Substitutions in a minibinder against a bacterial maltose acetyltransferase domain-containing protein

Target sequence: MDRQSMLHSQKIYFCTDEELAKQQMQCLEILYDYNQTRPSEGEKRGEILQRLLGAVGDNCYLEPPLRANWGRHTYLGDNVYANFNLTLVDDTYIYIGNSVMIGPNVTIATAGHPIEPALCRE

Starting binder, 88 residues: GRRVILSVREGDGDWVTVDSEEFAELPDDEDELEFELEDDVTVTLERDGDARIMKIEIGDVTVTVTIDDDVVRLDSDGPAMINLRVEN

A model of the two together, with the target as the first chain:
């Protein structure tokens, strides 16, 4: 392996890790806002949930606190309810179908690292 | 595989819990095994390509967990309370 290939691979790897960390931090900032909502702020909480997750159908409600390392990789159908302390380790994808009712303290974890980012070109 | 612990309760009934480490894996030449745990409760383990599927049927409700590669999907076709843990 020549030196240029090693330097190129090293640059791509570093950019990928830094970009993923930045994207993840953005997700965690939104999650923090979600968990700061008051019980009387259902409309605001729902709007934040739409920004936090990859998709949210109609009439979904997740009781705070919500825990996730991304959120962006989780997709909800319609009429999904989750009780307190749902934990989503969504390094890859989590799909929760319509009308699922989740009890308290549920952990759904995917394996491994986030699947390859589209690129670190240049 | 991954360890799946799925618990389902219909209405005010008892929780039914299935822990994938308590079942034998599907043999390489079978795509499905079905278990009757008690009246009106059926557990099915399925293989569809690389996907592994666990179903709990209680009455008219079927709760399904699908693990396909690193992706986890949870579905229900009726009202039931669900507790789920998926672990490496």
């Amino acid at each position: 392996m020549d030196r240029q290939s090693m330097l190129h691979s090293q640059k791509i790897y570093f950019c990928t890790d830094e970009e993923l960390a930045k994207q993840q931090m953005q997700c965690l900032e939104i999650l923090y806002d979600y968990n700061q909502t008051r019980p009387s702020e259902g409309e605001k909480r729902g709007e934040i949930l739409q920004r936090l997750l990859g998709a949210v159908g109609d009439n979904c409600y997740l009781e705070p606190p919500l825990r996730a390392n991304w959120g962006r990789h989780t997709y909800l159908g319609d009429n999904v309810y989750a009780n307190f302390n749902l934990t989503l380790v969504d390094d890859t994808y989590i799909y929760i179908g319509n009308s699922v009712m989740i009890g308290p303290n549920v952990t759904i974890a995917t394996a491994g690292h986030p699947i390859e980012p589209a690129l670190c070109r240049e | 595989g991954r360890r799946v612990i799925l618990s389902v309760r219909e209405g005010d009934g008892d929780w039914v819990t299935v822990d994938s480490e308590e079942f034998a894996e599907l043999p390489d030449d079978e795509d499905e095994l079905e278990f009757e745990l008690e009246d009106d409760v059926t557990v099915t383990l399925e293989r569809d390509g690389d996907a592994r599927i666990m179903k709990i049927e209680i009455g008219d409700v079927t709760v399904t967990v699908t693990i396909d590669d690193d992706v986890v999907r949870l579905d229900s076709d009726g009202p039931a309370m669900i507790n789920l843990r998926v672990e490496n």

The site comprised strands and loops of the target, mainly from T92 to A111. Binder strand 7 paired through backbone hydrogen bonds with target Y93, Y95 and G97, and strand 8 with target M101, G103 and T107. Binder V72, L74 and L84 covered a hydrophobic patch formed by target V100, I102 and I108.

Nothing was measured experimentally; all structures and outcomes were computed predictions. Each design was made from, and compared with, the best so far, termed the reference, which was initially the starting binder. All substitutions were in the binder.

1. I82Q, R85K and N88Y together gave a large predicted loss. Binder I82 had formed backbone hydrogen bonds with target M101 and G103, whereas Q82 held no stable contact, and binder L74, M81 and N83 each lost packing. K85, like the arginine, only grazed target T107, while Y88 came to rest against target A111. Replacing a strand-favoring isoleucine may have loosened strand 8, although I82Q was not tested alone.

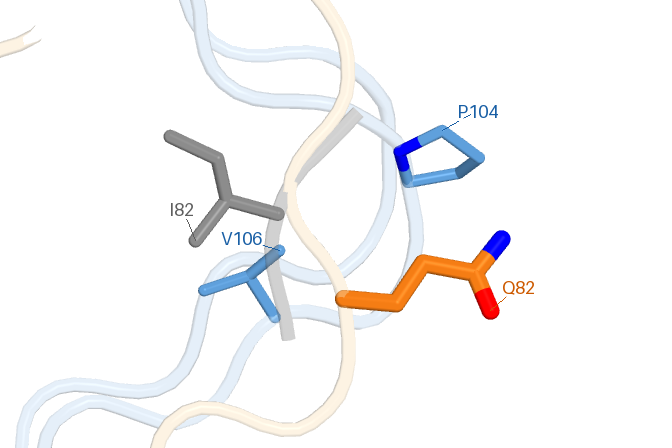
I82Q near target P104 and V106, with the old binder overlaid on the new pose, the old side chain in gray, the new one in orange and target residues in blue. Only one of the repeated predictions is pictured each time, with dashes for its possible hydrogen bonds; the text follows the consensus of the predictions, so the two can differ.

2. S20E left computed binding essentially unchanged. Neither side chain at this loop position made lasting contact with the target, and the substitution was not kept.

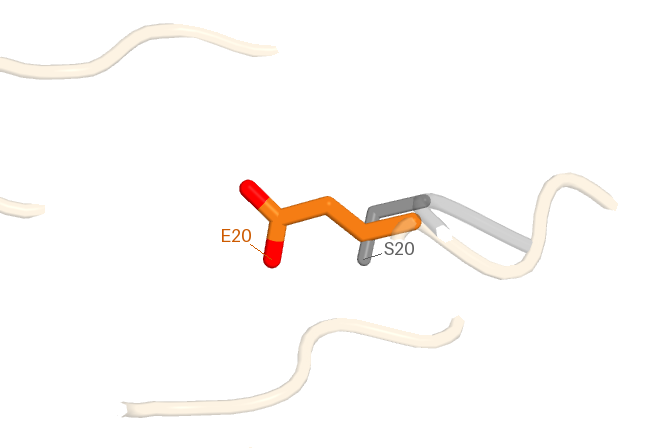
S20E, with no target residue near enough to be drawn.

3. With R2E, L74F and L84V, the design came out far behind in the prediction. In the reference, binder R2 hydrogen-bonded to the backbone of target A109, and the two leucines lay against target V100, I102 and I108. The variant could not be placed reliably on the target. Charge reversal or a poorer hydrophobic fit could have been responsible.

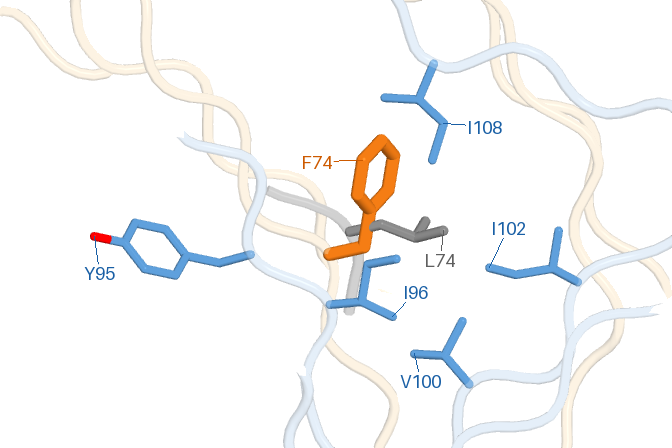
L74F with target Y95, I96, V100, I102 and I108.

4. S76A with N83L was far inferior by the score. Binder S76 had only brushed target N98 and V100, and binder N83 had rested on target V106. The variant's position on the target was uncertain, and these modest contacts did not explain so large an effect.

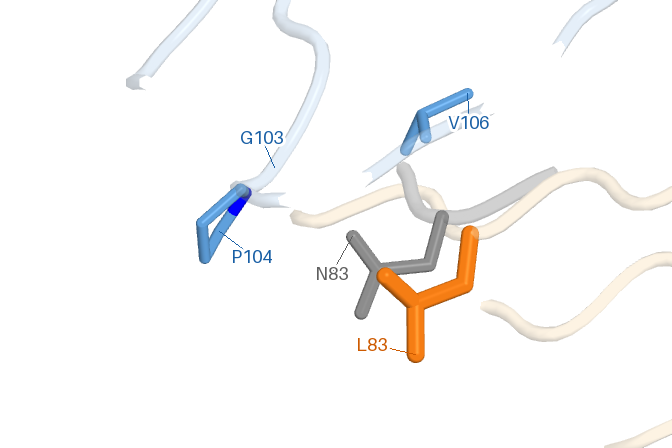
N83L with target G103, P104 and V106.

5. After L6V and R73K, computed binding went down sharply, and no dependable complex emerged. Binder L6, in strand 1, had no persistent target contact, while binder R73 had lain against target Y95. Both changes were chemically conservative, and the contacts offered no clear cause.

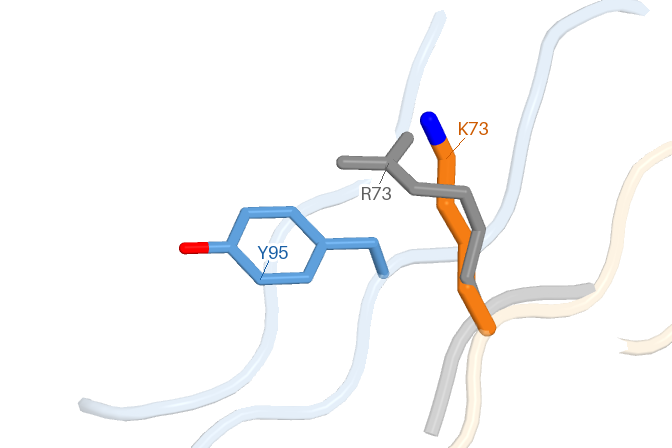
R73K beside target Y95, with the variant overlaid on the reference pose.

6. D70T, L74A and R85E were predicted to destabilize the complex greatly, leaving its geometry unresolved. Binder D70 had contacted target T92 and A111, and binder R85 had lightly touched target T107. Alanine was probably too short to replace the leucine against target V100 and I102, but its share of the loss could not be separated.

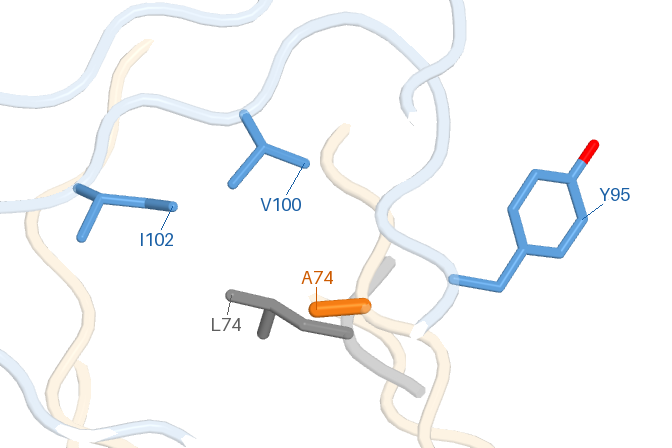
L74A with target Y95, V100 and I102.

7. D70E, V72L and R73F produced a large predicted loss, with no trustworthy placement of the binder. The original residues ran from a loop into strand 7, where V72 paired with the backbone of target Y93 and Y95 and touched target I108. A longer side chain at 72 might have crowded this pairing, though either other substitution could also have contributed.

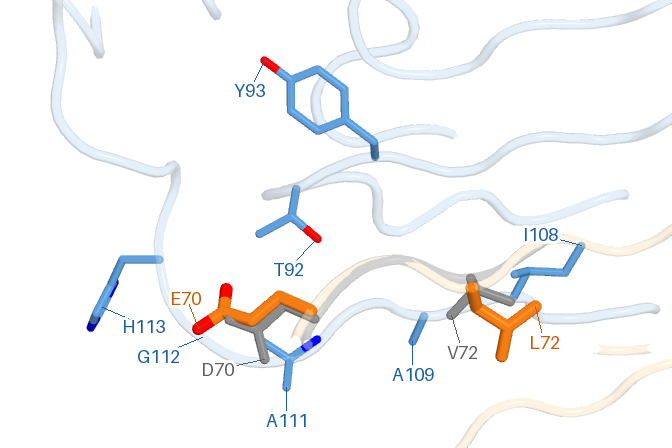
V72L and D70E overlaid on the reference pose, with target T92, Y93, I108, A109, A111, G112 and H113.

8. The design carrying N83T and V86L fell far behind in the prediction. In the reference, binder N83 met target V106, and binder V86 shared a backbone hydrogen bond with target T107. Leucine's lower strand preference may have weakened strand 8, but the variant's pose was too uncertain to show this.

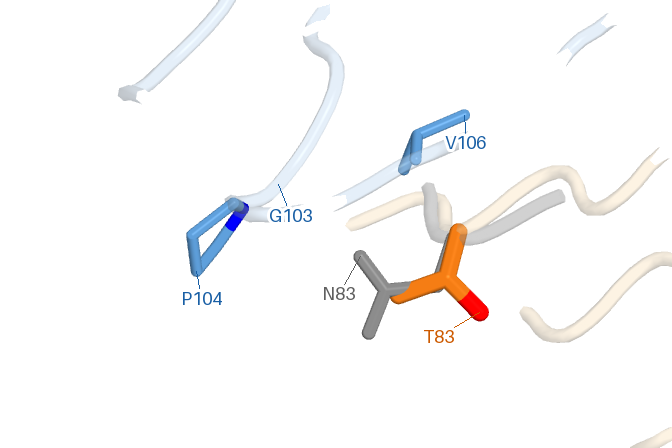
N83T overlaid on the reference pose, with target G103, P104 and V106.

9. N83H with V86I was inferior by the score. Binder H83 reached target G103 and P104 as well as V106. However, binder I86 only skimmed target T107 to A109, and both it and binder L84 lost their backbone hydrogen bonds to T107. The added packing apparently did not compensate for the broken strand pairing.

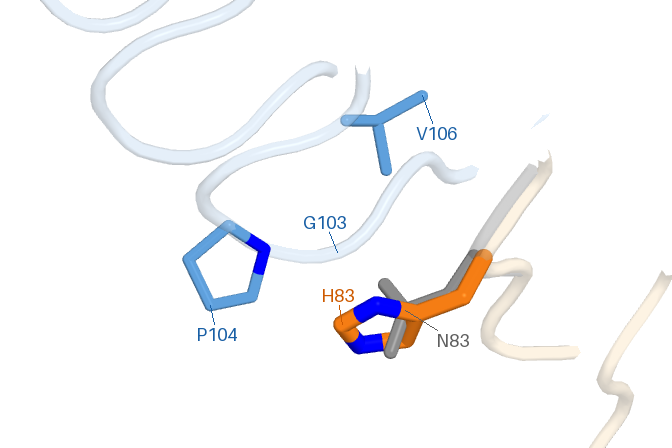
N83H with target G103, P104 and V106.

10. With L74V, A80Y and R85W, computed binding dropped steeply and no reliable pose remained. The first shortened the side chain that had covered target V100 and I102. The others put bulky rings where the binder had made only glancing contact with target M101 and T107. Lost packing and crowding were both plausible causes.

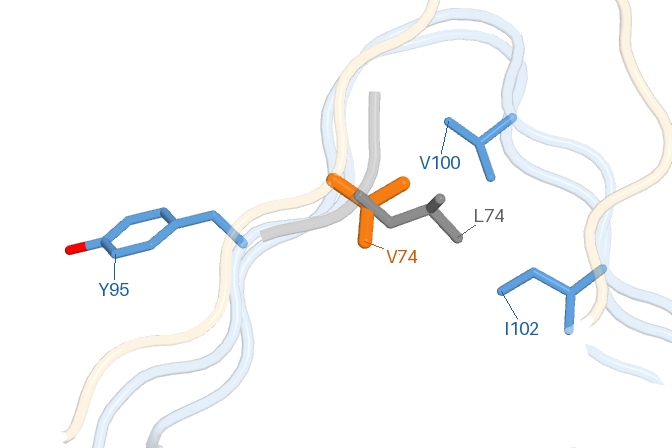
L74V with target Y95, V100 and I102.

11. E10R with M81W came out ahead in the prediction and became the reference. Binder M81 had lain against target M101, I102 and G103; W81 kept the first two and exchanged G103 for the target's Y81. The broad indole ring plausibly suited this aromatic and aliphatic surface. Binder position 10 had no stable target contact before or after, so M81W was the likelier cause, although it was not isolated.

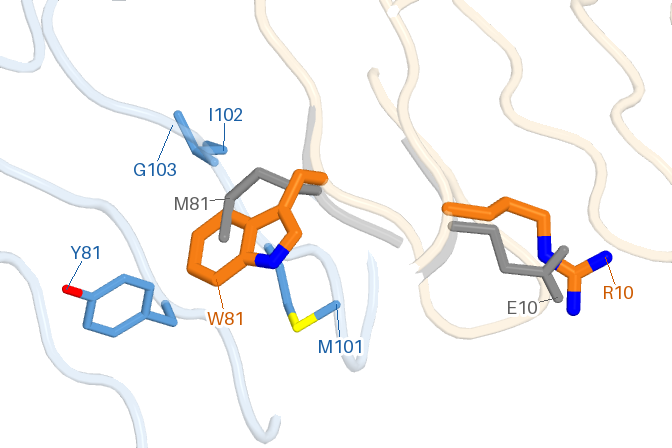
M81W and E10R, with target Y81, M101, I102 and G103.

12. R73A, L74A and P79R led to a predicted loss. Binder A73 still touched target Y95, and binder A74 kept its backbone bonds but no longer reached target V100 or I102. Binder R79 gained hydrogen bonds to the backbone of target N79 and S99, and binder D70 and D75 also gained bonds. These seemed insufficient to offset reduced packing at binder positions 70, 71 and 74 and the lost bond between binder V86 and target T107.

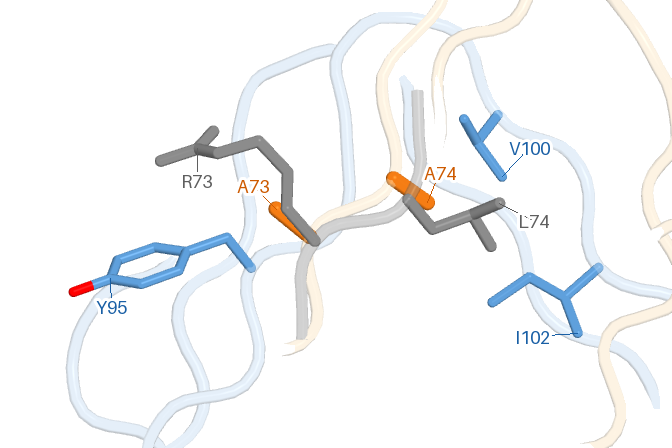
L74A and R73A with target Y95, V100 and I102.

13. R85I alone lowered computed binding. The arginine had made marginal contact with target T107, and the isoleucine made none that persisted. A long polar side chain may have been a better neighbor for the threonine hydroxyl, though the contact evidence was thin.

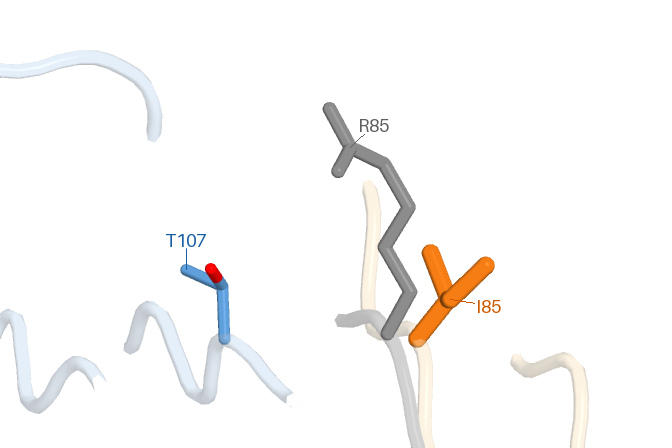
R85I with target T107.

14. V86N was predicted to destabilize the complex severely. In the current reference, binder V86 paired with the backbones of target T107 and A109. N86 bonded only to the A109 backbone, and binder R2 lost its packing against target T110. Asparagine, polar and less suited to strands than valine, probably frayed this end of the pairing.

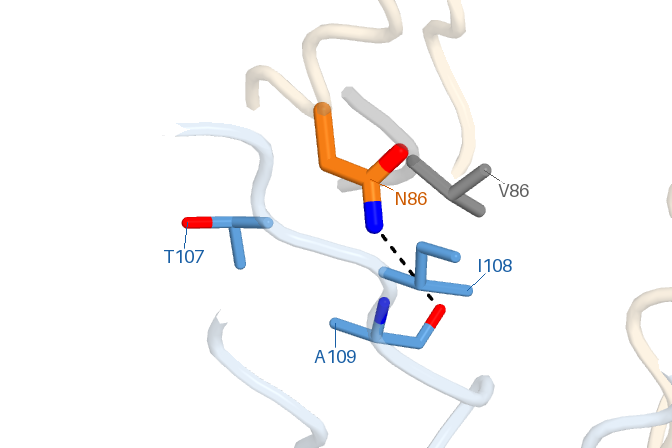
V86N with target T107, I108 and A109.

15. E22N gave a predicted gain and joined E10R and M81W in the reference. This loop position had no steady contact with the target in either form, and binder R2 lost packing against target T110 and A111. The contacts did not account for the improvement.

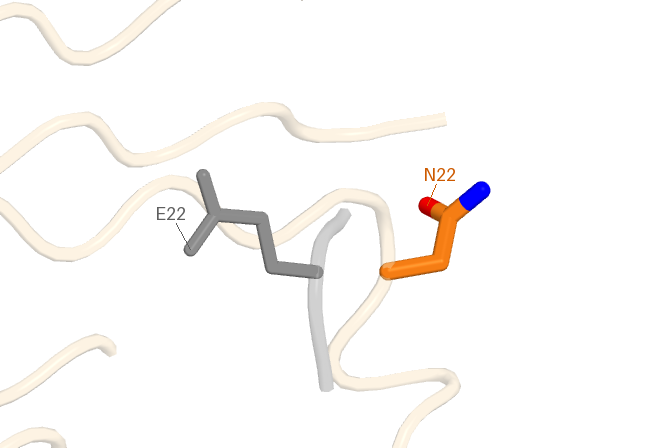
E22N, with the old binder overlaid on the new pose and no target residue near enough to be drawn.

16. R73Y, I82L and L84Y made the design far inferior by the score. Binder Y73 and L82 preserved the contacts of their predecessors. Binder Y84 still met target I108, but it and binder V86 lost their backbone bonds to target T107. Binder L74 shifted from target V100 and I102 to I108, while binder D75 gained contacts with target G97 and N98. The larger ring at 84 may have pried the strands apart.

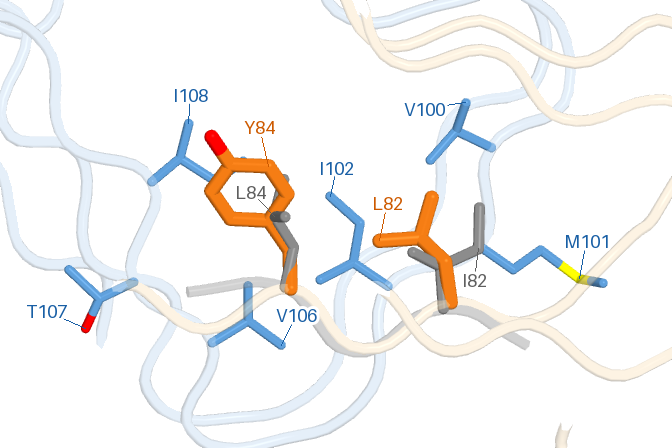
I82L and L84Y with target V100, M101, I102, V106, T107 and I108.

17. With R73Y, S76A and N83L, computed binding went up, and all three were kept. Binder Y73 lay against target Y95 as the arginine had, and binder A76 remained at the fringe of target N98 and V100. Binder position 83 moved its packing from target V106 to G103 and P104, and binder R2 regained target T110. Contact between aromatic rings and a nonpolar partner for the proline may have helped. However, S76A with N83L had given a large predicted loss in design 4, so their effect apparently depended on R73Y or the substitutions retained in between.

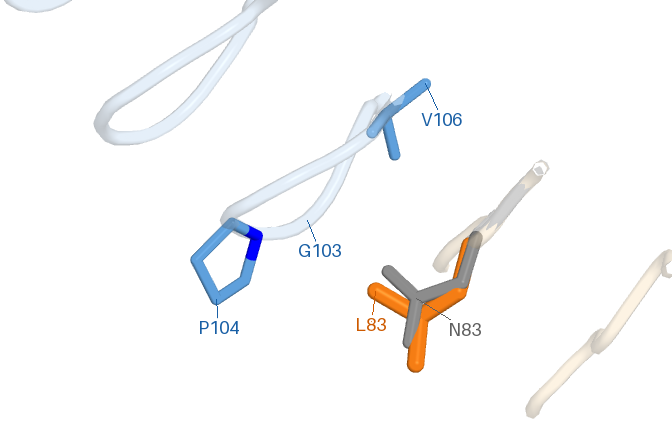
N83L beside target G103, P104 and V106.

Design 17 was the best overall and came out far ahead of the starting binder in the prediction. It carried E10R, E22N, R73Y, S76A, M81W and N83L. Its interface was modelled with confidence and included a hydrogen bond from binder R85 to target T107.

Final binder sequence: GRRVILSVRRGDGDWVTVDSENFAELPDDEDELEFELEDDVTVTLERDGDARIMKIEIGDVTVTVTIDDDVVYLDADGPAWILLRVEN

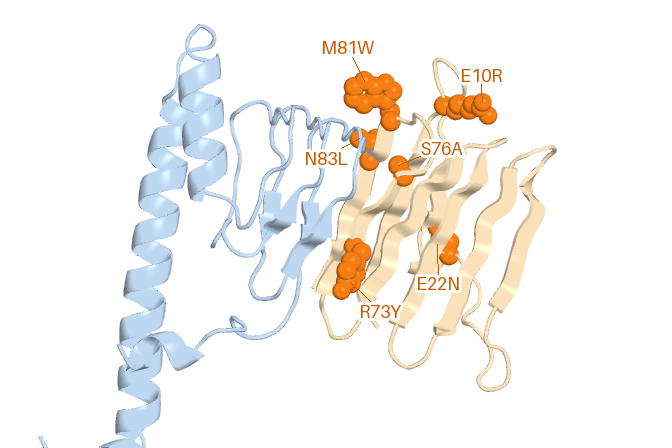
The final complex, with the target in pale blue, the binder in pale orange and side chains differing from the start as orange spheres.

Overall, the predictions favored two binder strands paired with the target backbone, through V72 and L74 on one and I82, L84 and V86 on the other. The best designs kept beta-branched aliphatic residues at binder positions 72, 82 and 86, and leucines at 74 and 84 against target V100, I102 and I108. They also had a large aromatic side chain at binder position 81, and arginine was preferred to isoleucine at 85. Tyrosine at 73 and leucine at 83 were favored only in combination with other changes.

The predictions disfavored asparagine at binder position 86 and every design that replaced binder L74, I82 or L84, although those three were never changed alone. Designs that lost backbone pairing with target T107 consistently fell behind, even when they gained contacts elsewhere.